Engineer: The target is a YhcG PDDEXK nuclease domain-containing protein from Bacillota.

Target sequence: MKSKEYQRLDNNTKLKLINKEETVVSDFIKNPIVIKNKYNIDKEEITEKILKKLILEDLDNFLKELGTGFSYIENEYKIKVGNTYNYIDILLFNYIYNCFVVIELKVTELKKEHIGQIQIYMNYVDKNIKTINQDKTIGVIICKKDNGYYIEYSSDNRIFSKNYILS

Starting minibinder sequence: DKKKEDKKVFDFYAEKVLKSKNFKEAKEIAIEMLKYFKKNHPEEKRDILQKLYKKVSNDSSDEKKKILSGAVASANVIIARE

A model of the two together, with the target as the first chain:
């Protein structure tokens, strides 16, 4: 019987481990990610702001759900893109994989425009924050539901999706 | 001569980061270090950052690597915004 942590990995990650393929930081992130619903909020009424609040109020548990080597850096990290401001929901660093990780929260199913949004944030971090010796920034979209289609056909293999559940 | 002084300043701060007891202490020291180099040698800031990340990775215990690397990353993010 494989471990409880192994059982919580994506099926693609399980296949990589069986086939002895190379892995990346996101392969070991749990799916779904369990977020404690301490206010007993109806899942149909939850907003991105409330979801982020639940995560940040229980940050140690959230980081444990993500796995080993993660440090919290900032939330709502303000960046300037052209003449407008954008805000990265959660910015992390992983010392084992030596990279920054951008987290974006969506209370909907995954949409194709979410891919473009997180790409901009990841590229901003690569251009303005990471050092040359650090690996390219990884993007993780935590969403209500992922059908898998938009990630599969995206041109950026550093973007991943994970589902959340409220417990 | 300036290179000698900069190395001494780097070594002073890097040792303080390595000896830090927690995330907050390491972050505050790293911020002070990066502010110094941003003000006095802005063209070298990225190289100084790279050296500091490497120093922490090479010279700290496994348990401290997470804390100190995260602190340096946090300091970097704060200074990059300024």
């Amino acid at each position: 019987m494989k471990s409880k942590e192994y059982q919580r990995l994506d099926n693609n990650t399980k296949l990589k481990l069986i086939n002895k393929e190379e892995t990346v930081v996101s392969d070991f992130i749990k799916n779904p990610i369990v977020i404690k619903n301490k206010y007993n909020i109806d899942k149909e009424e939850i907003t991105e702001k409330i979801l982020k609040k639940l995560i940040l109020e229980d940050l140690d548990n959230f980081l444990k759900e993500l796995g080993t080597g993660f440090s919290y850096i900032e939330n709502e990290y303000k960046i300037k893109v052209g003449n407008t401001y954008n805000y990265i929901d959660i910015l992390l660093f992983n010392y084992i994989y030596n990279c920054f990780v951008v987290i974006e929260l969506k209370v909907t199913e995954l949409k194709k425009e979410h891919i473009g949004q997180i790409q901009i944030y990841m590229n901003y971090v690569d251009k303005n924050i990471k050092t040359i010796n650090q690996d390219k920034t990884i993007g993780v979209i935590i969403c209500k539901k992922d059908n898998g289609y938009y990630i599969e056909y995206s041109s950026d293999n550093r973007i991943f999706s994970k589902n959340y559940i409220l417990s | 001569d300036k290179k000698k002084e900069d190395k001494k300043v780097f070594d002073f701060y890097a040792e303080k980061v390595l000896k830090s007891k927690n995330f907050k202490e390491a972050k505050e020291i790293a911020i002070e270090m990066l502010k110094y180099f941003k003000k006095n040698h802005p063209e070298e800031k990225r190289d100084i950052l790279q050296k500091l990340y490497k120093k922490v990775s090479n010279d700290s215990s496994d348990e401290k690597k997470k804390i100190l690397s995260g602190a340096v990353a946090s300091a970097n993010v704060i200074i990059a915004r300024e």

Analyst: All the structures and binding effects we discuss are computed, and none is measured.

Engineer: The first trial is Y53->F, in the binder's third helix. How does it fare?

Analyst: It is expected to reduce affinity sharply. Y53 rests against the target's T131 and Q134 and hydrogen-bonds to Q134. Phenylalanine keeps the packing and adds the target's F93, but has no hydroxyl to make the bond. That suggests this partly polar site prefers a ring with a polar tip. The starting design remains our template.

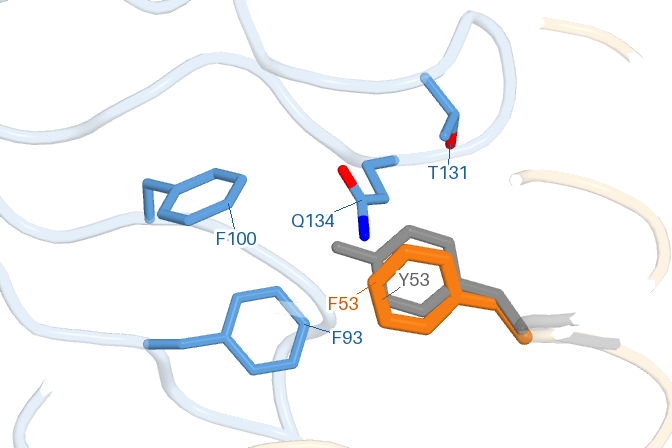
Y53->F near the target's F93, T131 and Q134, with the old side chain gray, the new one orange and target residues blue. Throughout, dashed lines are the polar contacts of just the one model drawn; only those that persist from model to model count as bonds in the text.

Engineer: What about K65->W, in the fourth helix?

Analyst: The calculation strongly disfavors it. K65 lies against Y95, in a target loop. Tryptophan trades that packing for a hydrogen bond to the backbone of Y95. A flexible lysine may settle along the tyrosine more easily than a bulky, rigid ring can.

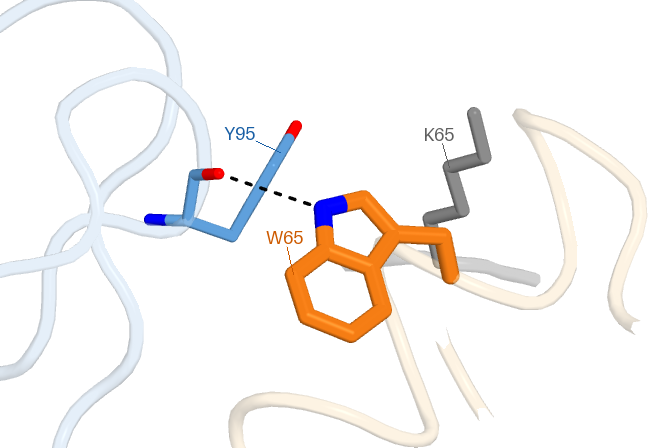
K65->W beside the target's Y95.

Engineer: And Q50->S + Y53->F + D59->E, all in the third helix?

Analyst: The predicted effect is strongly negative. Q50 reaches the target's T131 and N133, while the shorter serine keeps only N133. F53 again lacks the bond to Q134, and position 59 has no lasting contact either way. The binder's S69 gains packing against the target's F93. Y53->F is costly enough alone that we cannot judge the other edits here.

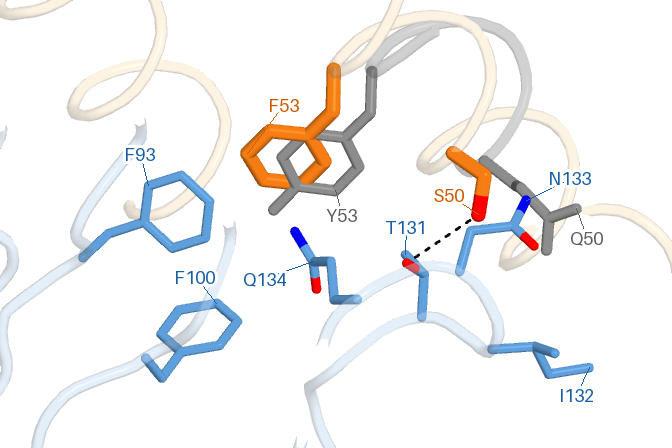
Y53->F and Q50->S near the target's F93, T131, N133 and Q134.

Engineer: What does S74->D do in the fourth helix?

Analyst: By the model, it makes the binder far less likely to bind. S74 only grazes the target's I73, and with aspartate there is no reliable placement of the binder. A plausible cause is the cost of taking water away from a charged group beside a hydrophobic side chain.

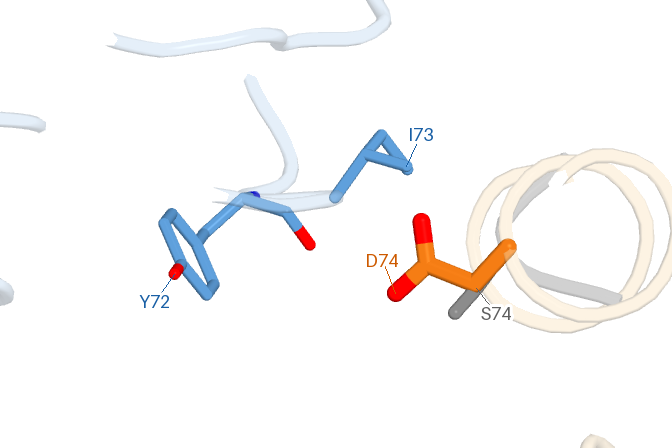
S74->D, laid onto the earlier design's pose, near the target's Y72 and I73.

Engineer: How about its neighbor, with A73->I?

Analyst: A large loss of affinity is expected. The binder's A73 sits against the target's F93 and F100, and the isoleucine variant has no dependable binding arrangement. A hydrophobic residue suits those rings chemically, so I suspect there is too little room for a branched side chain.

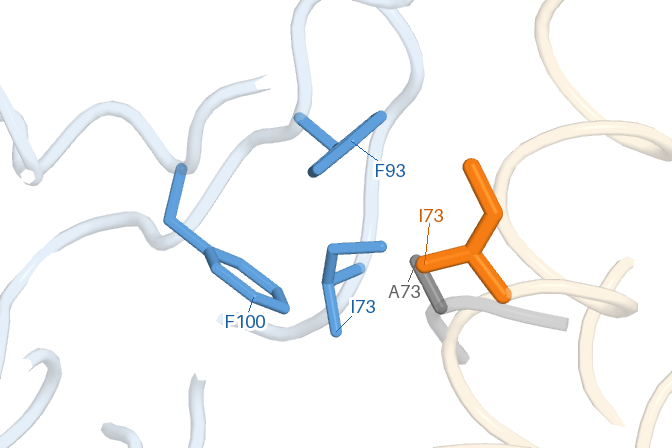
A73->I among the target's I73, F93 and F100.

Engineer: What happens with S69->E, a turn earlier on that helix?

Analyst: It is heavily disfavored by the calculation. S69 brushes the target's F93 and Y95, and glutamate leaves the model unsure where the binder sits. Its length, its charge or both may suit this aromatic surface poorly.

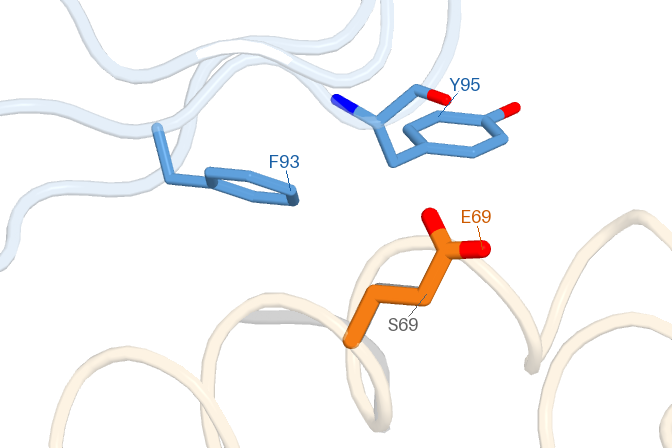
S69->E, laid onto the earlier design's pose, near the target's F93 and Y95.

Engineer: Next is K66->P, also in the fourth helix.

Analyst: The predicted effect is negative. Like lysine, proline contacts the target's Y95. Its backbone also hydrogen-bonds to the target's S71, and the binder's Y53 picks up the target's F93, so the contacts don't explain the loss. Proline lacks the amide hydrogen used in helical bonding and may strain the helix.

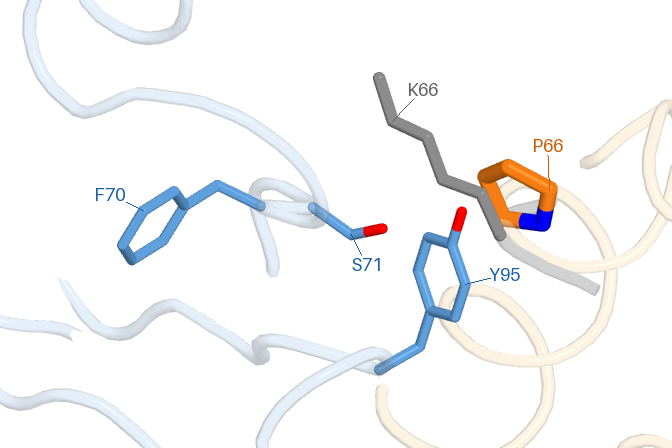
K66->P near the target's F70, S71 and Y95.

Engineer: Farther along the same helix, what about N76->H?

Analyst: This edit is expected to enhance affinity. N76 hydrogen-bonds to the backbone of the target's I129. Histidine keeps that bond and lays its ring against the target's F100, I129 and K130, probably gaining from the extra buried surface. The binder's Y53 also gains contact with the target's F93, and S69 with the target's Y95. This becomes the template.

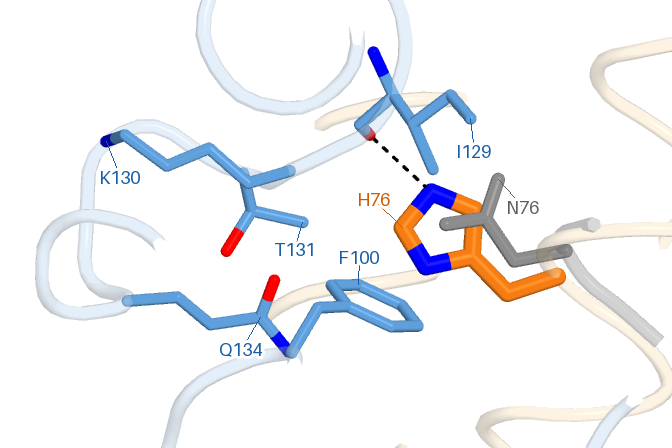
N76->H among the target's F100, I129 and K130.

Engineer: On that template, what does Y53->K do?

Analyst: The model makes it much less likely to bind. Tyrosine spans the target's F93, T131 and Q134 and bonds to Q134, whereas the lysine variant cannot be placed with confidence. Lysine can donate hydrogen bonds, but it brings a charge and lacks the flat ring. With the phenylalanine result, this suggests that both ring and hydroxyl are useful.

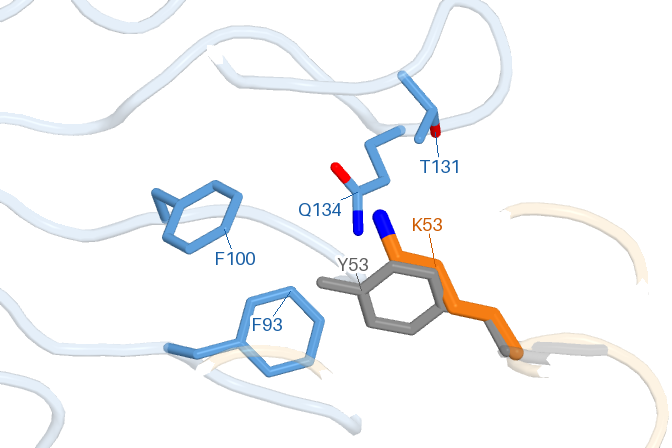
Y53->K, laid onto the earlier design's pose, near the target's F93, T131 and Q134.

Engineer: And Y53->H + K66->R + H76->F together?

Analyst: The calculation disfavors them by a wide margin, and the binding arrangement becomes uncertain. In the template, K66 contacts the target's Y95 and bonds through its backbone to the target's S71. Arginine keeps the charge there, but H53 has less reach toward Q134 than tyrosine, and F76 has no side-chain donor for the I129 backbone. We cannot tell which edit is responsible.

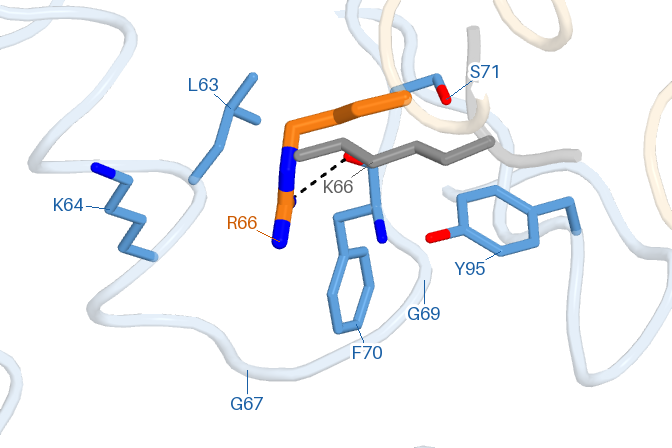
K66->R near the target's G69, S71 and Y95.

Engineer: What about H76->L alone?

Analyst: Its predicted effect is large and negative, with no trustworthy placement of the binder. Leucine could in principle cover the target's F100 and I129, but its side chain cannot bond to the I129 backbone as asparagine and histidine can. I infer that this position needs a polar group as well as packing.

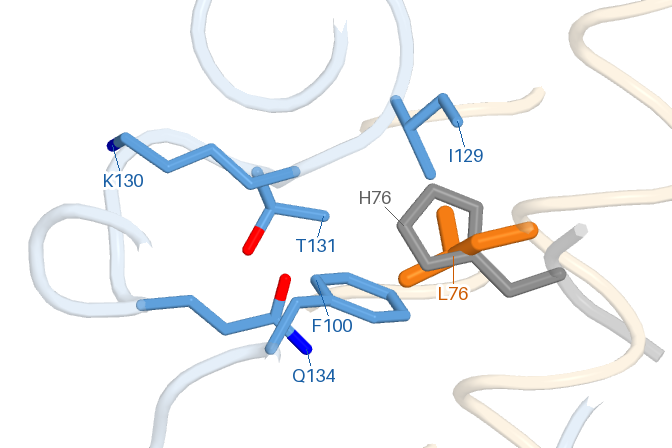
H76->L near the target's F100, I129 and K130.

Engineer: How does K66->L fare?

Analyst: It is favored by the calculation. Leucine retains the contact with the target's Y95 and the backbone bond to S71, and adds packing against the target's G69. Glycine has no side chain, so it may leave a shallow surface that leucine covers well, and leucine is far more comfortable in a helix than proline. The template now carries N76->H + K66->L.

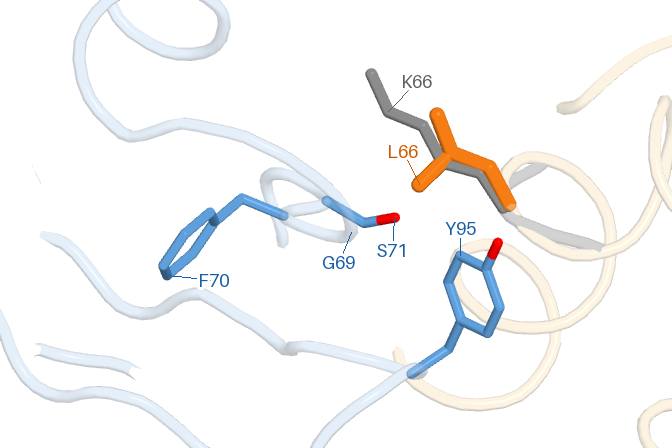
K66->L near the target's G69, S71 and Y95.

Engineer: Now F23->K + L49->I + V77->A, in the second, third and fourth helices?

Analyst: That binder is more likely to bind, by the model. F23 only skims the target's Y72, while lysine hydrogen-bonds to its backbone. I49 has less contact with the target's T131 than leucine has. The binder's V77 meets the target's I73, Y77, L91 and F100; alanine keeps only Y77 but adds a backbone hydrogen bond to it.

The binder's A73 also gains the target's I73, and A80 gains the target's I129. The smaller residue at 77 may let the helix settle closer, though no edit is tested alone to earn the credit. All three join the template.

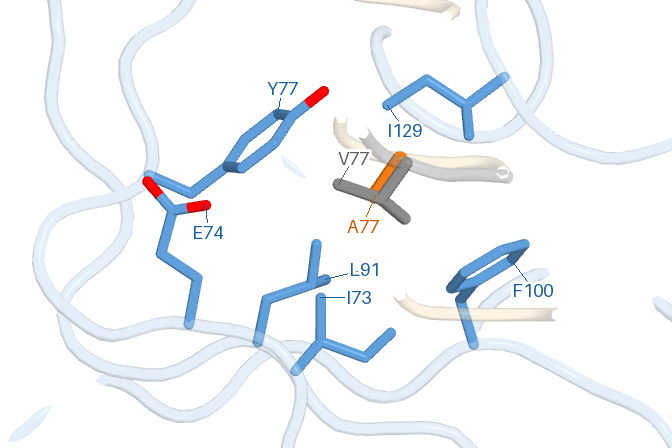
V77->A near the target's I73, Y77, L91 and F100.

Engineer: What does S74->I do to this template?

Analyst: The predicted effect is about neutral. Serine lightly touches the target's Y72 and I73, and isoleucine sits more firmly against I73. Meanwhile the binder's K23 loses its bond to Y72 and Y53 its bond to Q134, so gains and losses may cancel. Tolerance of isoleucine points to charge rather than size as the trouble with aspartate, although the templates differ. We keep serine.

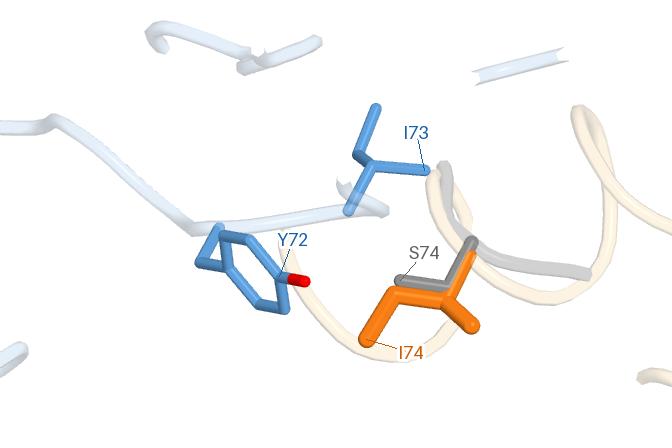
S74->I near the target's Y72 and I73.

Engineer: And D1->S, at the binder's N-terminus?

Analyst: Affinity is expected to stay about the same. Neither residue has a persistent contact with the target, which fits the lack of effect. The template keeps D1.

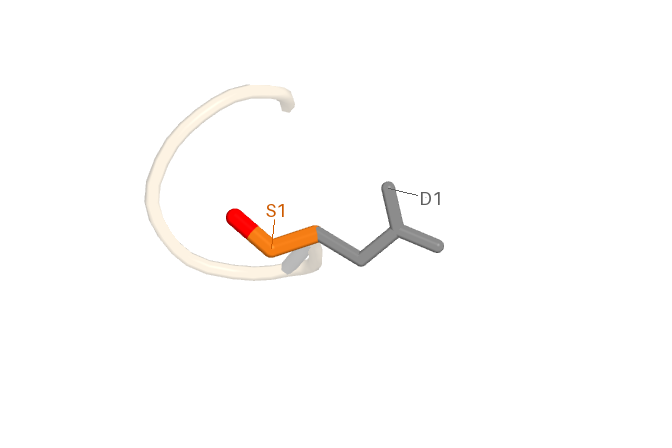
D1->S, with no target residue close enough to be drawn.

Engineer: What about S57->L, in the third helix?

Analyst: The calculation has no real preference. Serine makes no stable target contact, while leucine reaches the target's Y95. The binder's K65, L66 and S69 already contact that tyrosine, so further cover may add little. The edit is not carried forward.

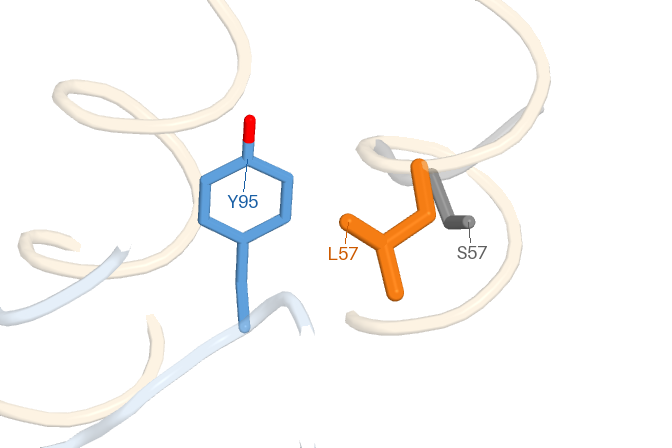
S57->L beside the target's Y95.

Engineer: How does Y53->R + K65->H + A77->P come out?

Analyst: It is expected to reduce affinity greatly, and the model finds no convincing placement. Arginine replaces the tyrosine ring that meets the target's F93, T131 and Q134. Histidine replaces the lysine along the target's Y95, and proline may distort the helix where A77 bonds to the target's Y77. Any of these could contribute.

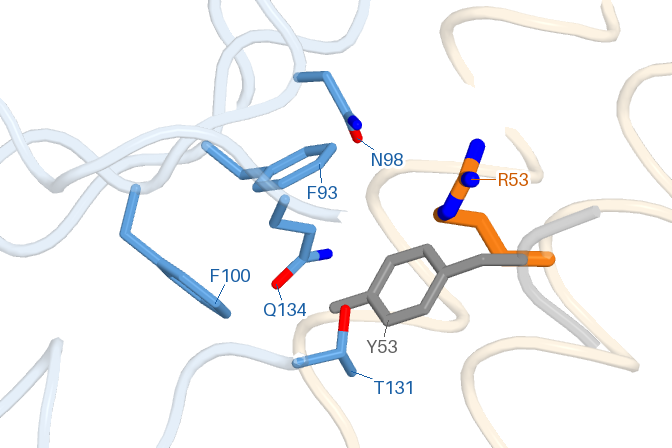
Y53->R, laid onto the earlier design's pose, near the target's F93, T131 and Q134.

Engineer: Which design is best overall?

Analyst: The template carrying F23->K + L49->I + K66->L + N76->H + V77->A. It is strongly favored over the start by the calculation, and its interface is predicted with confidence.

Final sequence: DKKKEDKKVFDFYAEKVLKSKNKKEAKEIAIEMLKYFKKNHPEEKRDIIQKLYKKVSNDSSDEKKLILSGAVASAHAIIARE

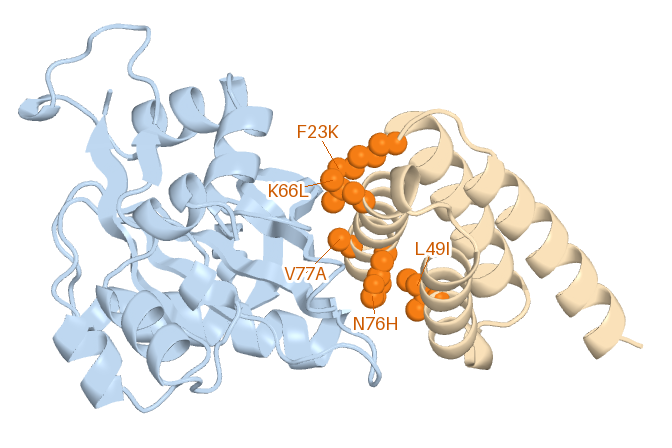
The whole final complex, with the target pale blue, the binder pale orange and side chains that differ from the start as orange spheres.

Engineer: So what does this target want from a binder?

Analyst: The predictions favor a helix lying close against the target's hydrophobic I73, Y77, F93, Y95 and F100, supported by residues that combine packing with hydrogen bonding. On the binder, that means histidine at 76 for the target's F100 and I129 backbone, and tyrosine at 53 for the target's F93, T131 and Q134. Around the target's Y95, they favor lysine at 65 and leucine at 66.

Small residues at binder positions 69, 73, 77 and 80 line the close-fitting face, although alanine at 77, like lysine at 23, is supported only in combination. The binder's Q50 rests on the target's T131. Its R81 forms a salt bridge with the target's E74, but no trial tests its importance.

The predictions argue against acidic residues at binder positions 69 and 74, a bulky branch at 73, tryptophan at 65 and proline at 66. They also disfavor giving up tyrosine at 53 or the hydrogen-bonding side chain at 76.